The starting design is a 65-residue minibinder that lays its first and third helices across the strands of its target, a DUF4783 domain-containing protein from Prevotellaceae (possibly one domain of it). All structures and changes in binding here are computed, not measured.

Target sequence: MKKLLIALAMFASLSASAKQDADVLGVAFGSTCEETVQKLSKDYGTPKTQSADKLVYLNEMFEGFKADRVELGFQEVQGTTKLNQARFYFVCPSKAAAIAKMKSLAKKMETHYSVSYDEEDGGTAFYKGGSSPLGIGSLFTIFVSPYQGKWTCQLRYGKFQY

Starting design: QPPPSLSEDEYYDLLDKVYEIVIYKSSEDALKLLDEYNLTEKEREWLEEAIDYYKKIAKKFGRRQ

Here is the predicted structure of the unmutated complex.
């Protein structure tokens, strides 16, 4: 009887953990836009912009890194919104600075997730890690990209399709 | 020289649109999207450069159908 009750509690706990296995900034993917705004309000305050499918924050912290721009994206599902993507932009003055940022972010993410390094033809490298909340693929990627004569390091979660 | 045709928010919105199109469709479709905007020569150059880099990511990320 006690082992059966423990098994049922573990099953309920595993279900709750699976709901929270994939999050960003302490907000579970699948959260509504309103829940997301509420949960972020303490650390991020009011979003710069809020629309039906996107929140924008400027100059906010991610794990000790200052992101110039943070975007949270939502999919509309059956009359509600579900958080399904997040994008962090770190503007850097050079490609070398963006690559250094990418490596530092990847090392930080390794404290939470399994992270792998990948390299494309032509020498462009990126990192990916974690597990998608939908069962296939990575939770996030980290890469560098040109940006208006400078470079960004980008950390992207998703896009997940509910 | 060229005045920007896009605000900062509009630039990031277009950048995100081209990212999604490169990842889930094709870089050719992303280039076609740019034709719908009245971009300066500089803005087009920047977005085409970004599309090229997103294409490299897509080879590993967009193996799904």
């Amino acid at each position: 009887m006690k082992k059966l009750l423990i098994a049922l509690a573990m099953f309920a706990s595993l279900s709750a953990s699976a709901k929270q296995d994939a999050d960003v900034l302490g907000v579970a993917f699948g959260s509504t836009c309103e829940e997301t705004v509420q949960k972020l309000s303490k650390d991020y305050g009011t979003p710069k912009t809020q629309s039906a499918d996107k929140l924008v924050y400027l100059n906010e912290m991610f794990e000790g890194f200052k992101a110039d721009r943070v975007e949270l994206g939502f999919q509309e599902v059956q009359g509600t919104t579900k958080l399904n993507q997040a994008r962090f932009y770190f503007v850097c003055p050079s490609k070398a600075a963006a690559i250094a940022k990418m490596k530092s972010l990847a090392k930080k993410m390794e404290t939470h997730y399994s992270v792998s390094y990948d390299e494309e033809d032509g020498g462009t490298a990126f990192y990916k890690g974690g597990s998608s909340p939908l069962g296939i693929g990575s939770l996030f990627t980290i890469f560098v990209s040109p940006y208006q004569g400078k470079w960004t390091c980008q950390l992207r979660y998703g896009k997940f399709q509910y | 020289q060229p005045p920007p045709s896009l605000s900062e928010d509009e630039y990031y919105d277009l950048l995100d649109k081209v990212y999604e199109i490169v990842i889930y469709k094709s870089s050719e479709d992303a280039l076609k999207l740019l034709d719908e905007y009245n971009l300066t020569e500089k803005e087009r150059e920047w977005l085409e450069e970004a599309i090229d880099y997103y294409k490299k990511i897509a080879k590993k990320f967009g193996r799904r159908q």

On helix 1, D9, D13, D16 and E20 form salt bridges with the target's K48, R69, K54, R87, R156 and K159, while Y11 and Y12 meet its Y147. On helix 3, Y53, Y54, I57 and F61 cover a less polar patch around the target's T141, F143, P146 and W151. The starting design is the current lead at the outset.

## Step 1: positions 9, 12, 46, 61

Change: D to W at position 9, Y to W at 12, W to N at 46 and F to T at 61. Predicted hold on the target: much looser.

W9 trades salt bridges to the target's K48 and R69 for packing, and the small T61 hardly reaches target T141. Either could be costly. W12 and N46 retain their earlier partners.

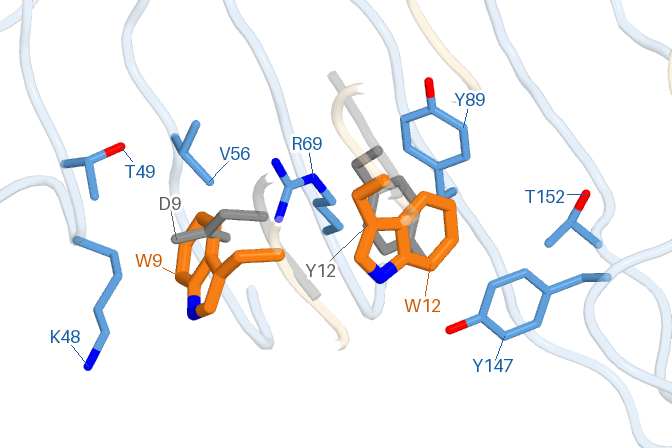
Y to W at 12 and D to W at 9 near target K48, R69 and Y147, with old side chains gray, new ones orange and target residues blue. The close-ups each come from a single predicted structure, whose polar contacts are dashed; only those that persist from model to model count as bonds in the text.

## Step 2: positions 56, 57

Looking at K to E at position 56 with I to V at 57, the predicted binding verdict is strongly unfavorable.

The residues still touch the target's T124 and F143, so contacts alone do not explain this. Valine may fill the space less well, or the new acid may sit poorly near the target's acidic D118 and E120.

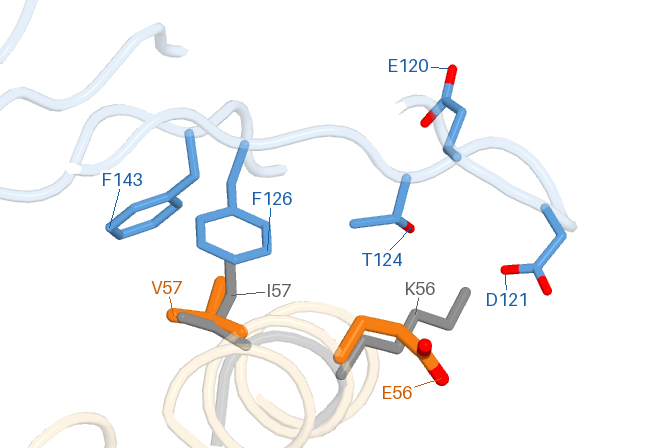
I to V at 57 and K to E at 56, with target E120, T124 and F143.

## Step 3: positions 4, 64

For P to R at position 4 with R to N at 64, the predicted outcome is essentially no change in affinity.

Both lie in loops. R4 adds a hydrogen bond to the target's Q148, while position 64 has no lasting contact either way. Neither swap is kept.

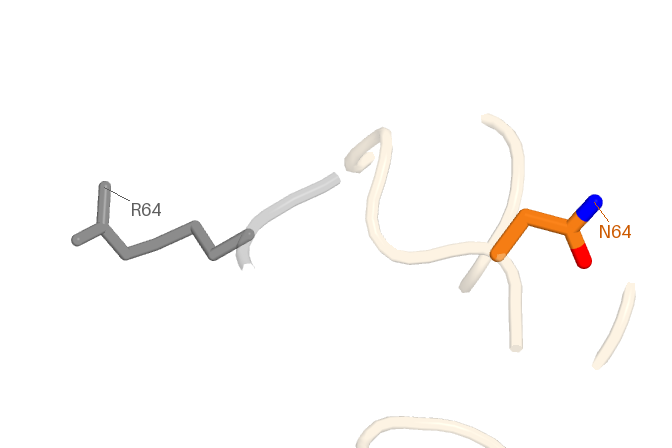
R to N at 64, with the old binder overlaid on the new pose and no target residue close enough to draw.

## Step 4: positions 16, 49, 53, 57

Binding-wise, the variant with D to N at position 16, E to S at 49, Y to R at 53 and I to Y at 57 is predicted to be severely impaired.

No reliable pose emerges. The swaps remove the charge facing the target's R87 and R156 and rework the cover over its P146, W151 and F143, so blame cannot be assigned.

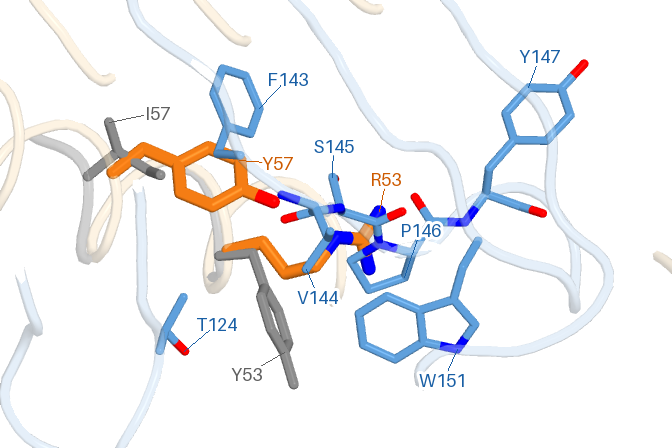
Y to R at 53 and I to Y at 57, overlaid on the earlier pose beside target F143, P146 and W151.

## Step 5: positions 4, 7, 23, 61

Change: P to R at position 4, S to T at 7, I to F at 23 and F to M at 61. Predicted hold: tighter.

Flexible, nonpolar M61 keeps the target's T141 and also reaches its F126, a plausible source of the gain. R4 again bonds to target Q148, which brought no evident benefit in step 3. T7 and F23 make no persistent target contact. All four swaps enter the current lead.

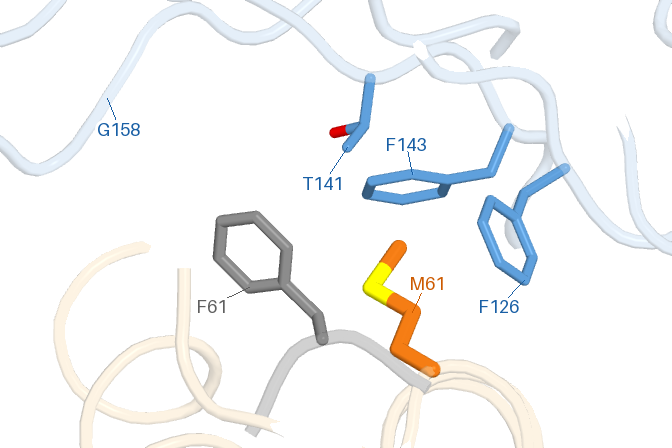
F to M at 61, with target F126, T141 and F143.

## Step 6: positions 20, 57

Looking at E to L at position 20 with I to T at 57, the computed binding verdict is strongly unfavorable.

Both positions let go: the salt bridge to the target's K159 disappears, as does the packing against its F143. Short, polar threonine is probably a poor partner for that ring.

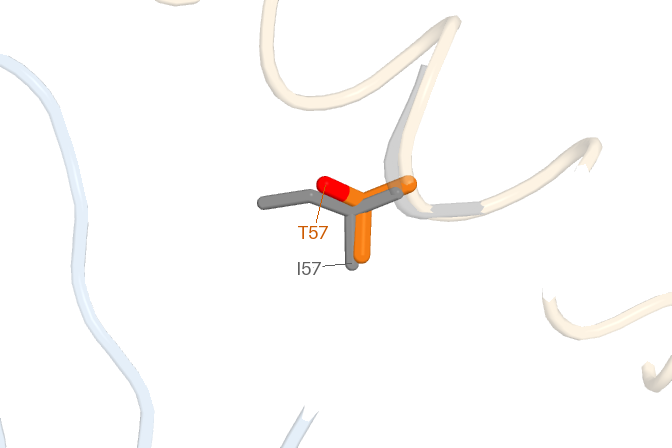
I to T at 57, with the old binder overlaid on the new pose and no target residue near enough to draw.

## Step 7: positions 8, 53

For E to L at position 8 with Y to I at 53, the predicted outcome is a large loss of affinity.

L8 settles against the target's Y147, but the binder's Y12 loses its hydrogen bond to that residue. I53 keeps target P146 and W151 but misses V144, suggesting that it cannot match a ring's broad surface.

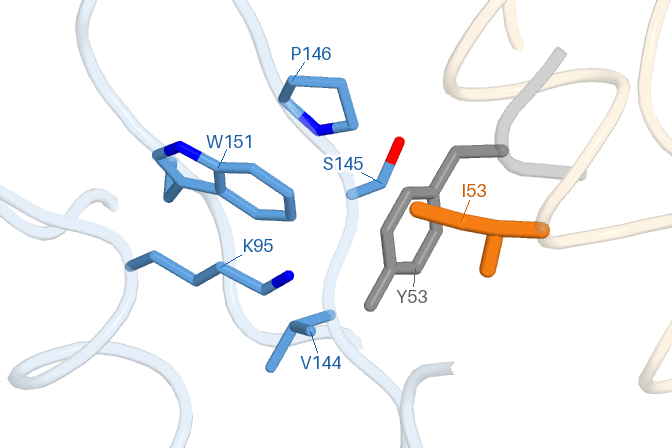
Y to I at 53, with target V144, P146 and W151.

## Step 8: positions 8, 49, 50, 54

Binding-wise, the variant with E to A at position 8, E to M at 49, A to L at 50 and Y to K at 54 is predicted to be badly impaired.

Its placement on the target is uncertain. Y54 had leaned on the target's F143 and hydrogen bonded to its Q154, a combination lysine is unlikely to reproduce, though the other swaps may contribute.

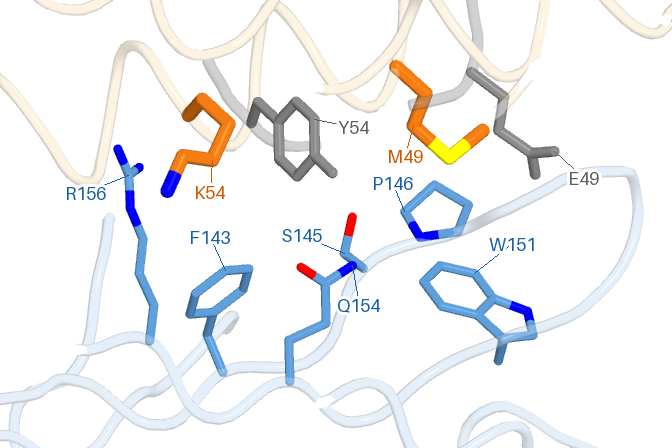
Y to K at 54 and E to M at 49, with target F143, P146 and Q154.

## Step 9: positions 60, 63

Change: K to L at position 60 and R to F at 63. Modelled hold: tighter.

Where lysine touched only the target's E120, L60 nestles among its D118, E119, T124, A125 and F126. The binder's M61 now reaches target F143, and E8 hydrogen bonds to target Y147, although D16 loses its bridge to target R156. F63 stays off the interface, so better packing around L60 is the likelier cause. Both swaps join the current lead.

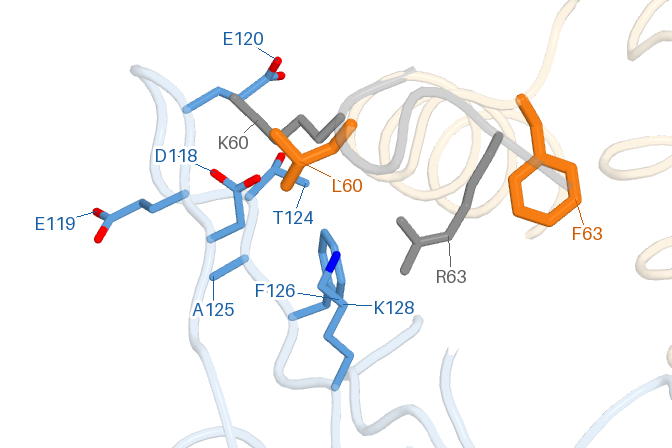
K to L at 60 and R to F at 63, with target D118, T124 and F126.

## Step 10: positions 16, 20

Looking at D to E at position 16 with E to Y at 20, the predicted binding verdict is neutral.

E16 stays paired with the target's R87, gaining R156 while losing K54 and Y89. Y20 only grazes target K159, so that salt bridge appears dispensable here, perhaps offset by the longer acid. The current lead stands.

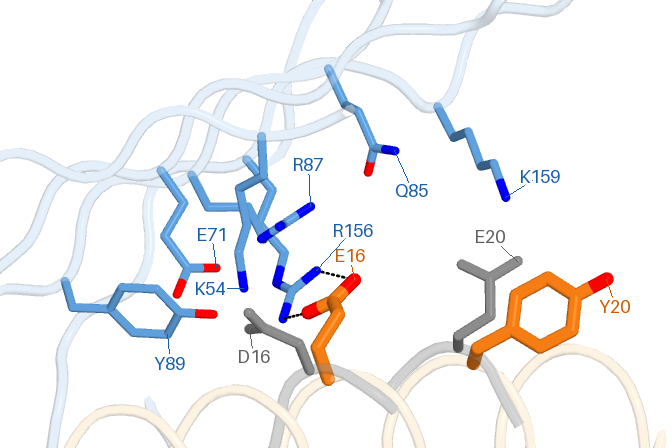
D to E at 16 and E to Y at 20, with target R87, R156 and K159.

## Step 11: positions 8, 24, 50, 60

For E to H at position 8, Y to W at 24, A to L at 50 and L to M at 60, the predicted outcome is a steep loss of affinity.

W24 extends from the target's K159 to F160 and Q161, and L50 adds little. However, H8 drops the hydrogen bonds to target Y147 and Q148, and M60 leaves target E119, T124 and A125 while bonding to K128 through backbone. The losses seem to dominate.

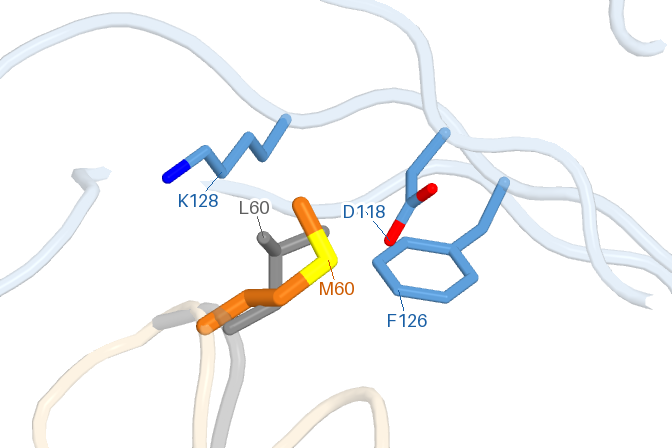
L to M at 60, with the old binder overlaid on the new pose beside target D118, F126 and K128.

## Step 12: positions 10, 57

Binding-wise, the variant with E to Q at position 10 and I to L at 57 is predicted to be about unchanged.

Position 10 does not engage the target. L57 preserves contact with target T124 and F143, suggesting that equal size and nonpolar character suffice. Neither swap is carried forward.

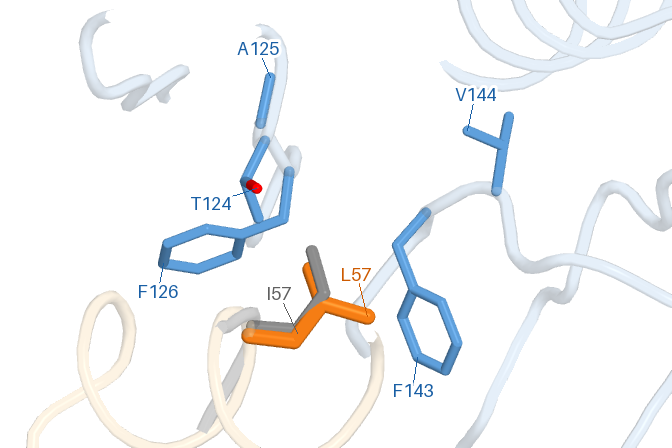
I to L at 57, with target T124, F126 and F143.

## Step 13: positions 19, 49

Change: Y to H at position 19 and E to P at 49. Predicted hold: looser.

H19 keeps the target's F143 and adds hydrogen bonds to its R87 and R156, but the binder's E20 and Y24 leave target K159, and M61 leaves F143. P49 still touches target P146, though proline may distort helix 3.

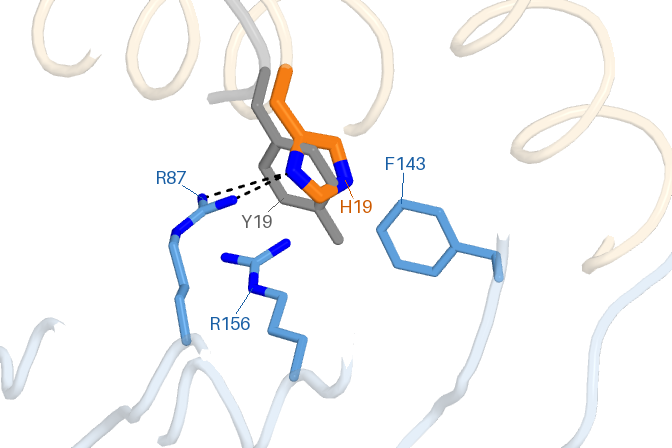
Y to H at 19, with target R87, F143 and R156.

## Step 14: positions 15, 20

Looking at L to F at position 15 with E to Q at 20, the predicted binding verdict is heavily unfavorable.

F15 presses against the target's Y147 and Q148, and the binder's Y12 loses its hydrogen bond to Y147, possibly through crowding. Q20 gives up target K159, this time without the longer acid at 16.

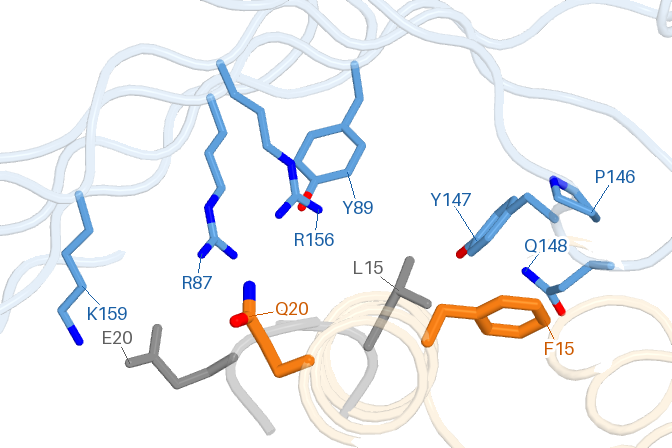
L to F at 15 and E to Q at 20, with target Y147, Q148 and K159.

## Step 15: positions 16, 20, 49, 57

For D to W at position 16, E to Q at 20, E to K at 49 and I to T at 57, the predicted outcome is a large loss of affinity.

W16 finds broad packing and Q20 bonds to the target's Q85, but their salt bridges to target K54, R87 and K159 are gone. T57 loses target T124, while K49 stays against P146. Stripping acids from this positive patch probably contributes.

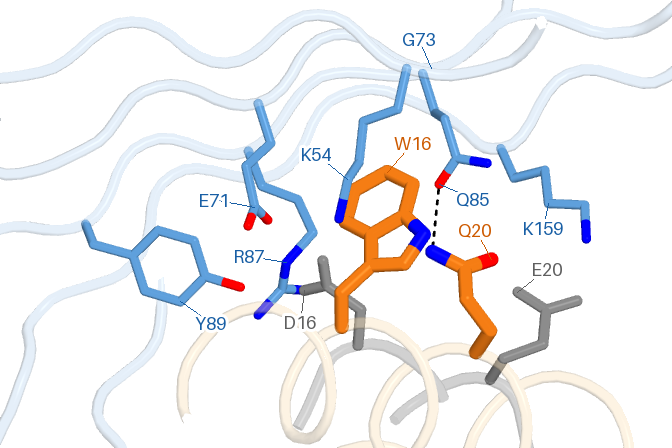
D to W at 16 and E to Q at 20, with target K54, Q85, R87 and K159.

## Step 16: positions 8, 46, 49, 53

Binding-wise, the variant with E to K at position 8, W to E at 46, E to D at 49 and Y to R at 53 is predicted to be greatly impaired.

Y53 had hydrogen bonded to the target's K95. R53 instead brings a like charge there and loses target P146, which D49 still touches. K8 forfeits the bonds to target Y147 and Q148, and E46's new bonds to the target's backbone apparently cannot compensate.

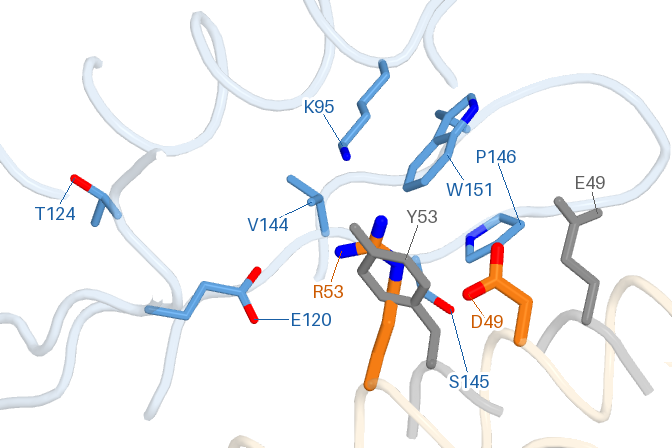
Y to R at 53 and E to D at 49, with target K95, P146 and W151.

## Step 17: positions 46, 54

Change: W to F at position 46 and Y to S at 54. Predicted hold: much looser.

The complex cannot be modelled with confidence. F46 offers a smaller ring to the target's Q148, and serine is probably too short to replace Y54 at target F143 and Q154. Both replacements of Y54 coincide with an uncertain pose, though neither comes alone.

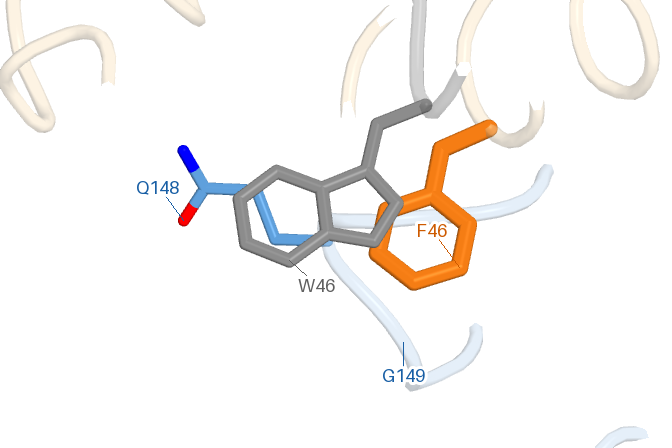
W to F at 46, with target Q148 and G149.

## The resulting design

The best design is that of step 9, which includes the swaps of step 5. It is predicted to bind far better than the start, with a confidently modelled interface.

Final sequence: QPPRSLTEDEYYDLLDKVYEIVFYKSSEDALKLLDEYNLTEKEREWLEEAIDYYKKIAKLMGFRQ

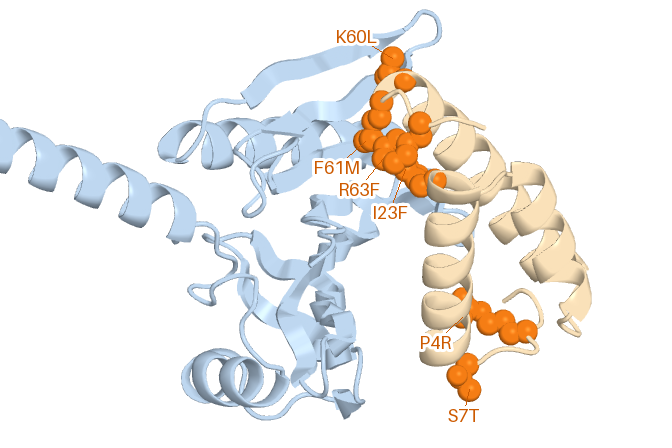
The final complex, with the target pale blue, the binder pale orange and side chains that differ from the start as orange spheres.

## What the target wants

Since swaps always come in groups, single-position preferences are inferences. On helix 1, the predictions favor acids at 9, 13 and 16 facing the target's lysines and arginines, with D or E tolerated at 16. They also favor E8 and Y12 hydrogen bonding to target Y147, and Y19 against target F143 and R156. E20 is the safer choice, although tyrosine is tolerated alongside E16.

On helix 3, they favor W46 by target Q148, tyrosines at 53 and 54, isoleucine or leucine at 57, and nonpolar L60 and M61 around target F126.

They disfavor removing the acid at 9 or 16, adding bulk at 15 or 50, proline at 49, positive charge at 53, and small or polar side chains at 54, 57 and 61.